Nanobody variants against a DjlA N-terminal domain protein

The target was the co-chaperone DjlA N-terminal domain-containing protein from Methyloceanibacter.

Target sequence: MKASKEEVAGSMGTDADWVLKAMVAVAASDGHLDSREVGLIQQVYEDRTGRKLTADEVARAVDANARGDVLAQFGAASKTLDMETKEEMVRAAYLVLLADDRIAGEERKKLKDISGALQIPEIHFGAILEDLALWLAKIKG

Starting nanobody, numbered sequentially along the chain: QLQLVESGGGLVQAGGSMRLSCAASRNIFGSRVGWHRQAPGKQRELVAKIFLNFINYADSVKGRFTISRDNTKNTVYLQMNSLKVEDTAVYYCAAARNPGDYSYWGQGTQVTVSS

All structures and effects on binding came from prediction, and none was measured.

Trial 1. R32T shortened binder Arg32 in CDR1, which lay against target Lys138 and Ile139, its positive charge close to the lysine's. The change was computed to be strongly unfavorable against the starting design, which served as the reference. No reliable binding pose emerged. Any relief from charge repulsion was probably outweighed by the packing lost with a small, polar side chain.

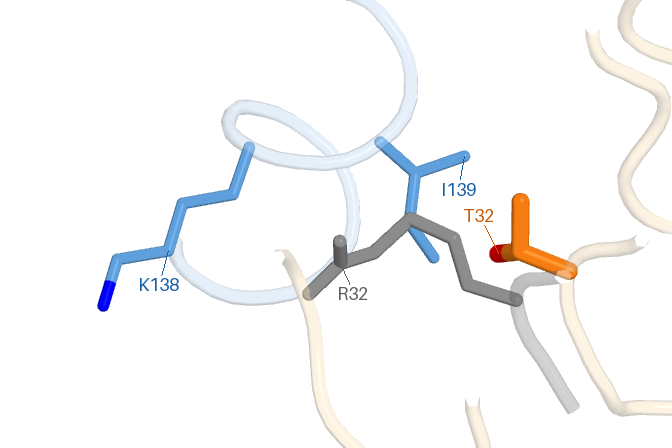
R32T beside target Lys138 and Ile139, with the old side chain gray, the new one orange and target residues blue. Each close-up shows one of several predicted models, with close polar atoms joined by dashes; a bond that most other predictions lack is treated as absent in the text.

Trial 2. N98L replaced binder Asn98 in CDR3, which only grazed target Arg48 and Trp135. Leucine was computed to be highly unfavorable. The nanobody could not be placed with confidence, a result that the asparagine's faint contacts did not explain.

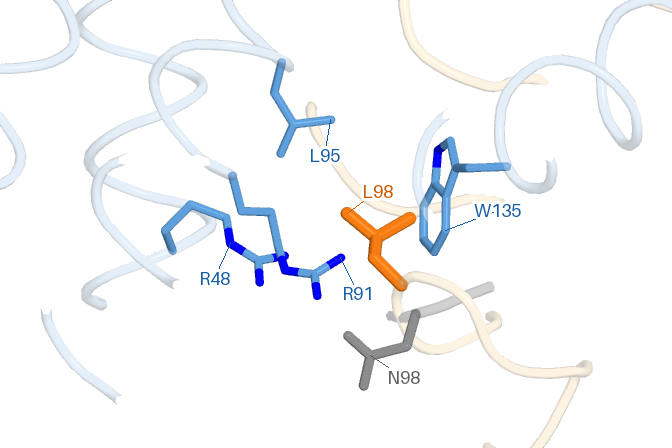
N98L overlaid on the reference pose, with target Arg48, Arg91, Leu95 and Trp135.

Trial 3. F54W enlarged binder Phe54 in CDR2, which rested among target Leu98, Leu136, Ile139 and Lys140. The computed effect was very unfavorable. No dependable complex was predicted, perhaps because the indole was too large for the space that held the phenyl ring.

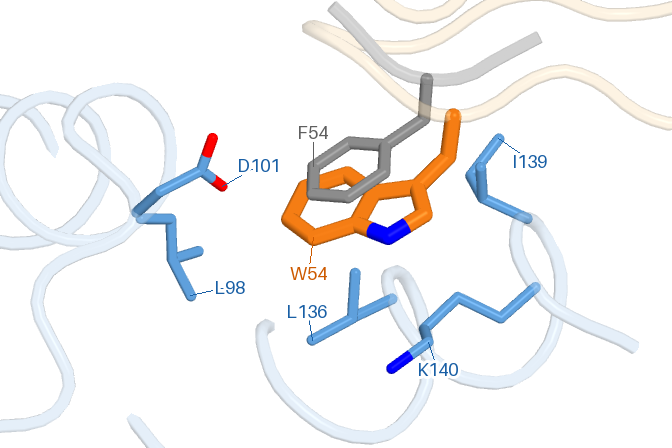
F54W with target Leu98, Leu136, Ile139 and Lys140.

Trial 4. I28R introduced a positive charge at binder Ile28 in CDR1, which had marginal contact with target Asp47. This was computed to be unfavorable by a wide margin, and the binding pose became uncertain. The isoleucine may have supported the shape of its own loop, since it offered little directly to the target.

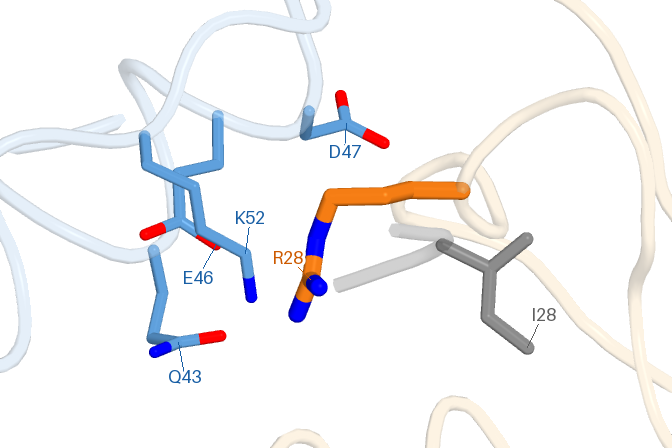
I28R overlaid on the reference pose, near target Gln43, Glu46, Asp47 and Lys52.

Trial 5. P99A removed the ring of binder Pro99 in CDR3, which leaned on target Asp131 and Trp135. Alanine was computed to be strongly unfavorable. It yielded no convincing pose, possibly because it gave up the ring's packing and rigidity with nothing to compensate.

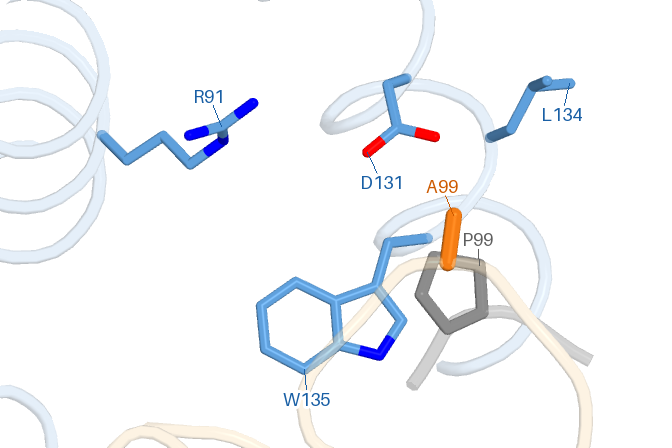
P99A with target Arg91, Asp131, Leu134 and Trp135.

Trial 6. R32L put a hydrophobic side chain in place of binder Arg32, next to target Lys138 and Ile139. The change was computed to be strongly favorable, and this variant became the reference. Leu32 packed against target Trp135 and Ile139. Binder Leu52 also reached target Leu95, while binder Phe54 lost contact with target Leu98. Threonine had removed the same charge, so the gain probably required leucine's longer nonpolar side chain along with any relief from repulsion.

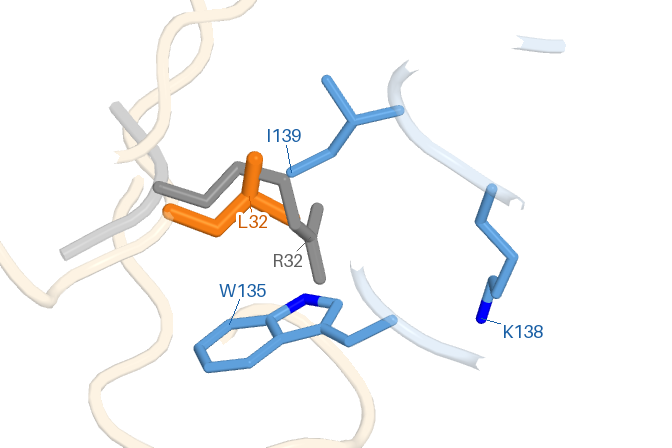
R32L with target Trp135, Lys138 and Ile139.

Trial 7. F51Y added a hydroxyl to binder Phe51 in CDR2, whose ring met target Leu95, Trp135 and Ile139. Against the R32L reference, it was computed to be highly unfavorable. Tyr51 kept those partners and added target Leu136, but binder Arg26 and Gly30 lost their hydrogen bonds to target Asp47. Fitting a polar group into this hydrophobic patch may have displaced the nanobody enough to disturb CDR1.

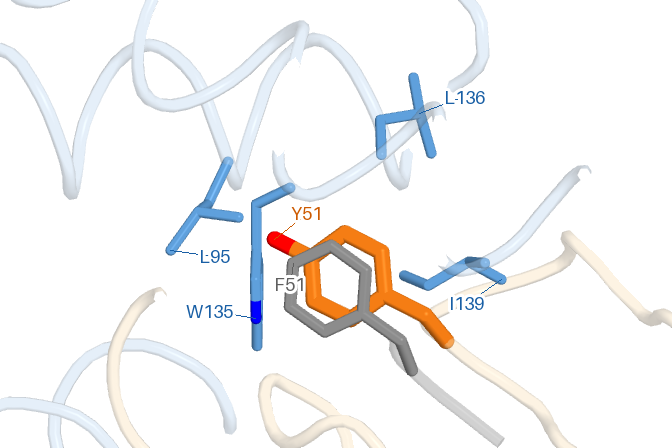
F51Y among target Leu95, Trp135, Leu136 and Ile139.

Trial 8. Y102W altered binder Tyr102, a CDR3 residue with no persistent target contact. The computed outcome was very unfavorable. Trp102 likewise found no steady partner, although binder Asn56 gained contact with target Ile139. The contacts left this result unexplained.

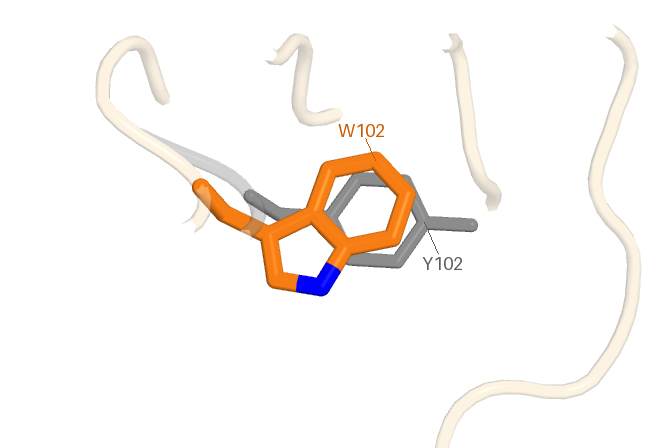
Y102W, with no target residue near enough to be drawn.

Trial 9. G30H gave a side chain to binder Gly30 in CDR1, whose backbone hydrogen-bonded to target Asp47. Histidine was computed to be sharply unfavorable, and no trustworthy pose remained. The loop likely needed glycine's small size or backbone freedom to approach the target helix so closely.

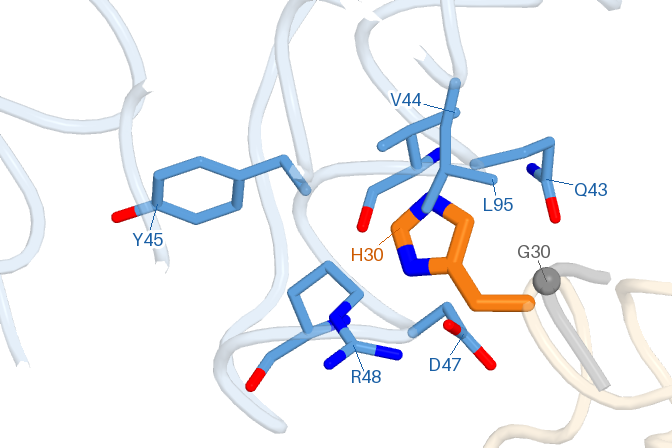
G30H overlaid on the reference pose, with target Gln43, Val44, Asp47, Arg48 and Leu95.

Trial 10. N98G removed the side chain of binder Asn98, which in the current reference hydrogen-bonded to target Arg48. The removal was computed to be strongly unfavorable. Gly98 merely brushed target Trp135. Target Lys138 gained packing from binder Leu32, a hydrogen bond from the backbone of binder Gly100 and a salt bridge with binder Asp101. However, binder Phe51 and Leu52 came off target Leu95, and binder Pro99 came off target Trp135. The new contacts apparently could not repay the lost hydrogen bond and hydrophobic packing.

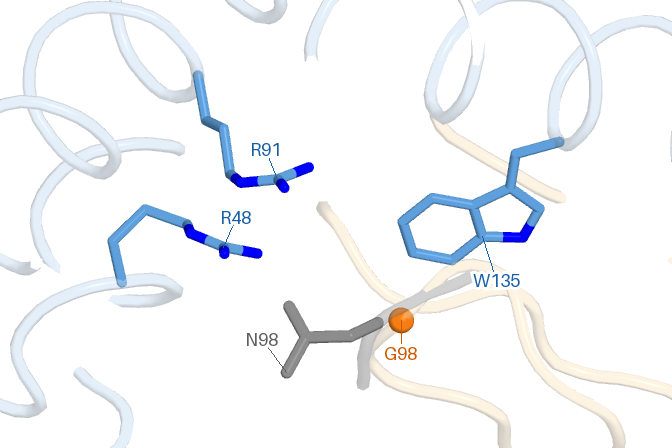
N98G with target Arg48, Arg91 and Trp135.

Trial 11. S31Y placed an aromatic ring at binder Ser31 in CDR1, which lightly touched target Asp47. It was computed to be unfavorable to a large degree. The prediction gave no well-defined complex, suggesting that tyrosine may have crowded this part of the loop.

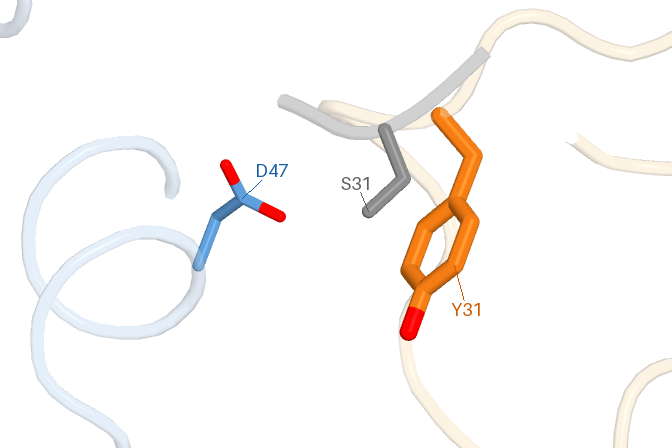
S31Y beside target Asp47.

Trial 12. N27R replaced binder Asn27 in CDR1, which hydrogen-bonded to target Gln43 and lay against Glu46 and Asp47 of the same helix. Arginine was computed to be unfavorable. It kept the packing and formed a salt bridge with target Glu46, but lost the Gln43 bond and sat near the positive charge of target Lys52. Elsewhere, the backbone of binder Ser31 bonded to target Asp47, and binder Asn56 met target Ile139. The repulsion and the missing hydrogen bond probably outweighed these gains.

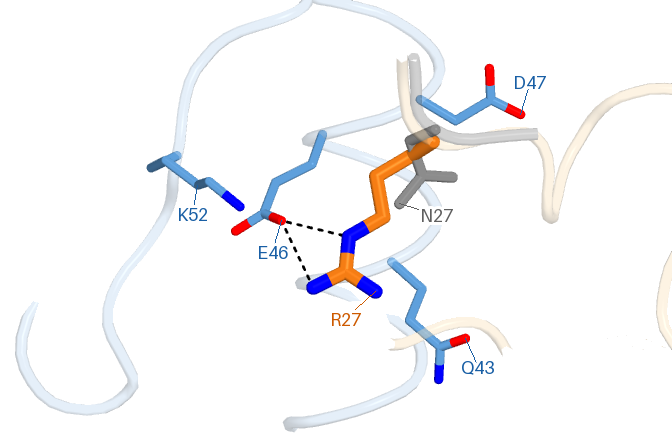
N27R with target Gln43, Glu46, Asp47 and Lys52.

Trial 13. P99G substituted glycine for binder Pro99, which rested on target Asp131 and Trp135. This was computed to be highly favorable, and the new reference carried R32L+P99G. Gly99 only skimmed target Asp131, Leu132 and Trp135. The backbone of binder Phe29 gained a hydrogen bond to target Asp47, binder Phe51 reached target Leu98, and binder Asn56 met target Ile139. In exchange, binder Leu32 left target Ile139, and binder Lys49 and Asn53 lost their bonds to the backbones of target Lys138 and Ala99, respectively. Since alanine had the opposite effect, the benefit likely came from a backbone shape open to glycine that let the wider interface resettle.

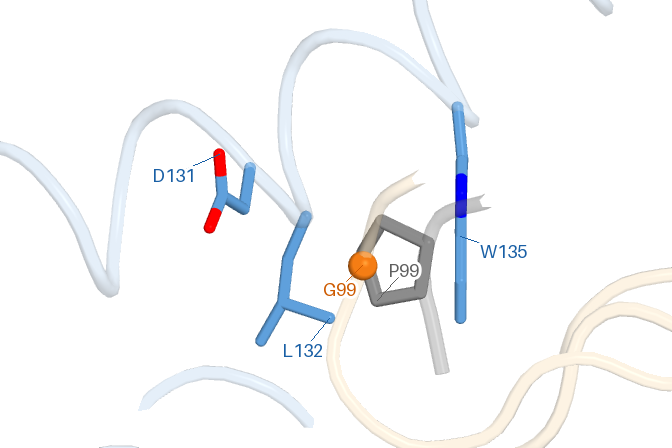
P99G with target Asp131, Leu132 and Trp135.

Trial 14. N98Y enlarged binder Asn98, which now hydrogen-bonded to target Arg48 and packed against target Arg91. The computed effect was strongly unfavorable. The pose shifted, with Tyr98 bonding to target Glu88 and contacting target Arg91, Leu95 and Trp135. Binder Leu32 regained target Ile139, and binder Lys49 bonded to that residue's backbone. Binder Arg26 traded its hydrogen bond to the backbone of target Asp47 for a salt bridge, while binder Asn27 lost target Gln43 and Glu46. Taken with leucine and glycine, this suggested that the position suited a compact polar side chain able to bond to target Arg48.

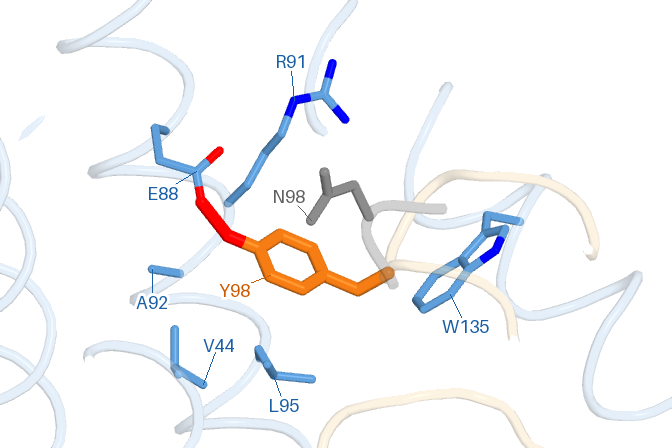
N98Y with the earlier binder overlaid on the new pose, near target Glu88, Arg91, Leu95 and Trp135.

Trial 15. N56D put a negative charge at binder Asn56 in CDR2, which touched target Ile139 and hydrogen-bonded to its backbone. The change was computed to be roughly neutral and was not carried forward. Asp56 kept the packing without the hydrogen bond, implying that this bond contributed little.

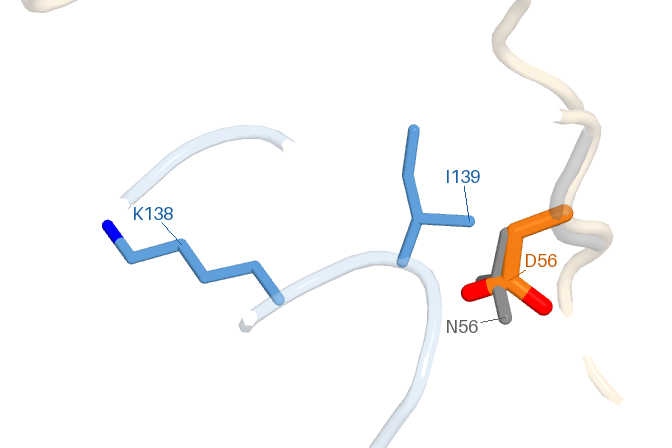
N56D beside target Lys138 and Ile139.

The best design overall was R32L+P99G, computed to be far more favorable than the start and modelled with a confident interface.

Final sequence: QLQLVESGGGLVQAGGSMRLSCAASRNIFGSLVGWHRQAPGKQRELVAKIFLNFINYADSVKGRFTISRDNTKNTVYLQMNSLKVEDTAVYYCAAARNGGDYSYWGQGTQVTVSS

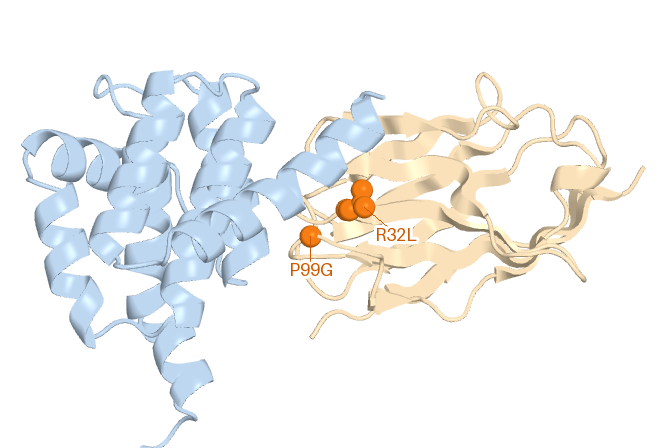
The whole final complex, with the target pale blue, the binder pale orange and the R32L+P99G positions as orange spheres.

The predictions favored a binder that engaged two regions of this target. The first was the helix around target Asp47, which took hydrogen bonds from binder Arg26 and the backbones of Phe29 and Gly30, plus a salt bridge from binder Arg97. There, binder Asn27 bonded to target Gln43, and the ring of binder Phe29 covered target Leu40, Val44 and Ala99. The second was the hydrophobic surface of target Leu95, Leu98, Trp135, Leu136 and Ile139, which was met by binder Leu32, Phe51, Leu52 and Phe54. The preferred binder residues were leucine at 32, phenylalanine at 51 and 54, asparagine at 27 and 98, and glycine at 99, while position 56 accepted asparagine or aspartate.

In the binder, the predictions disfavored arginine at 27, 28 or 32, threonine at 32, and bulky rings at 30 or 31. They also went against a hydroxyl on the ring at 51, tryptophan at 54 or 102, alanine at 99 and every replacement tried at 98. New salt bridges did not improve predicted binding when they came at the cost of existing hydrogen bonds or hydrophobic packing.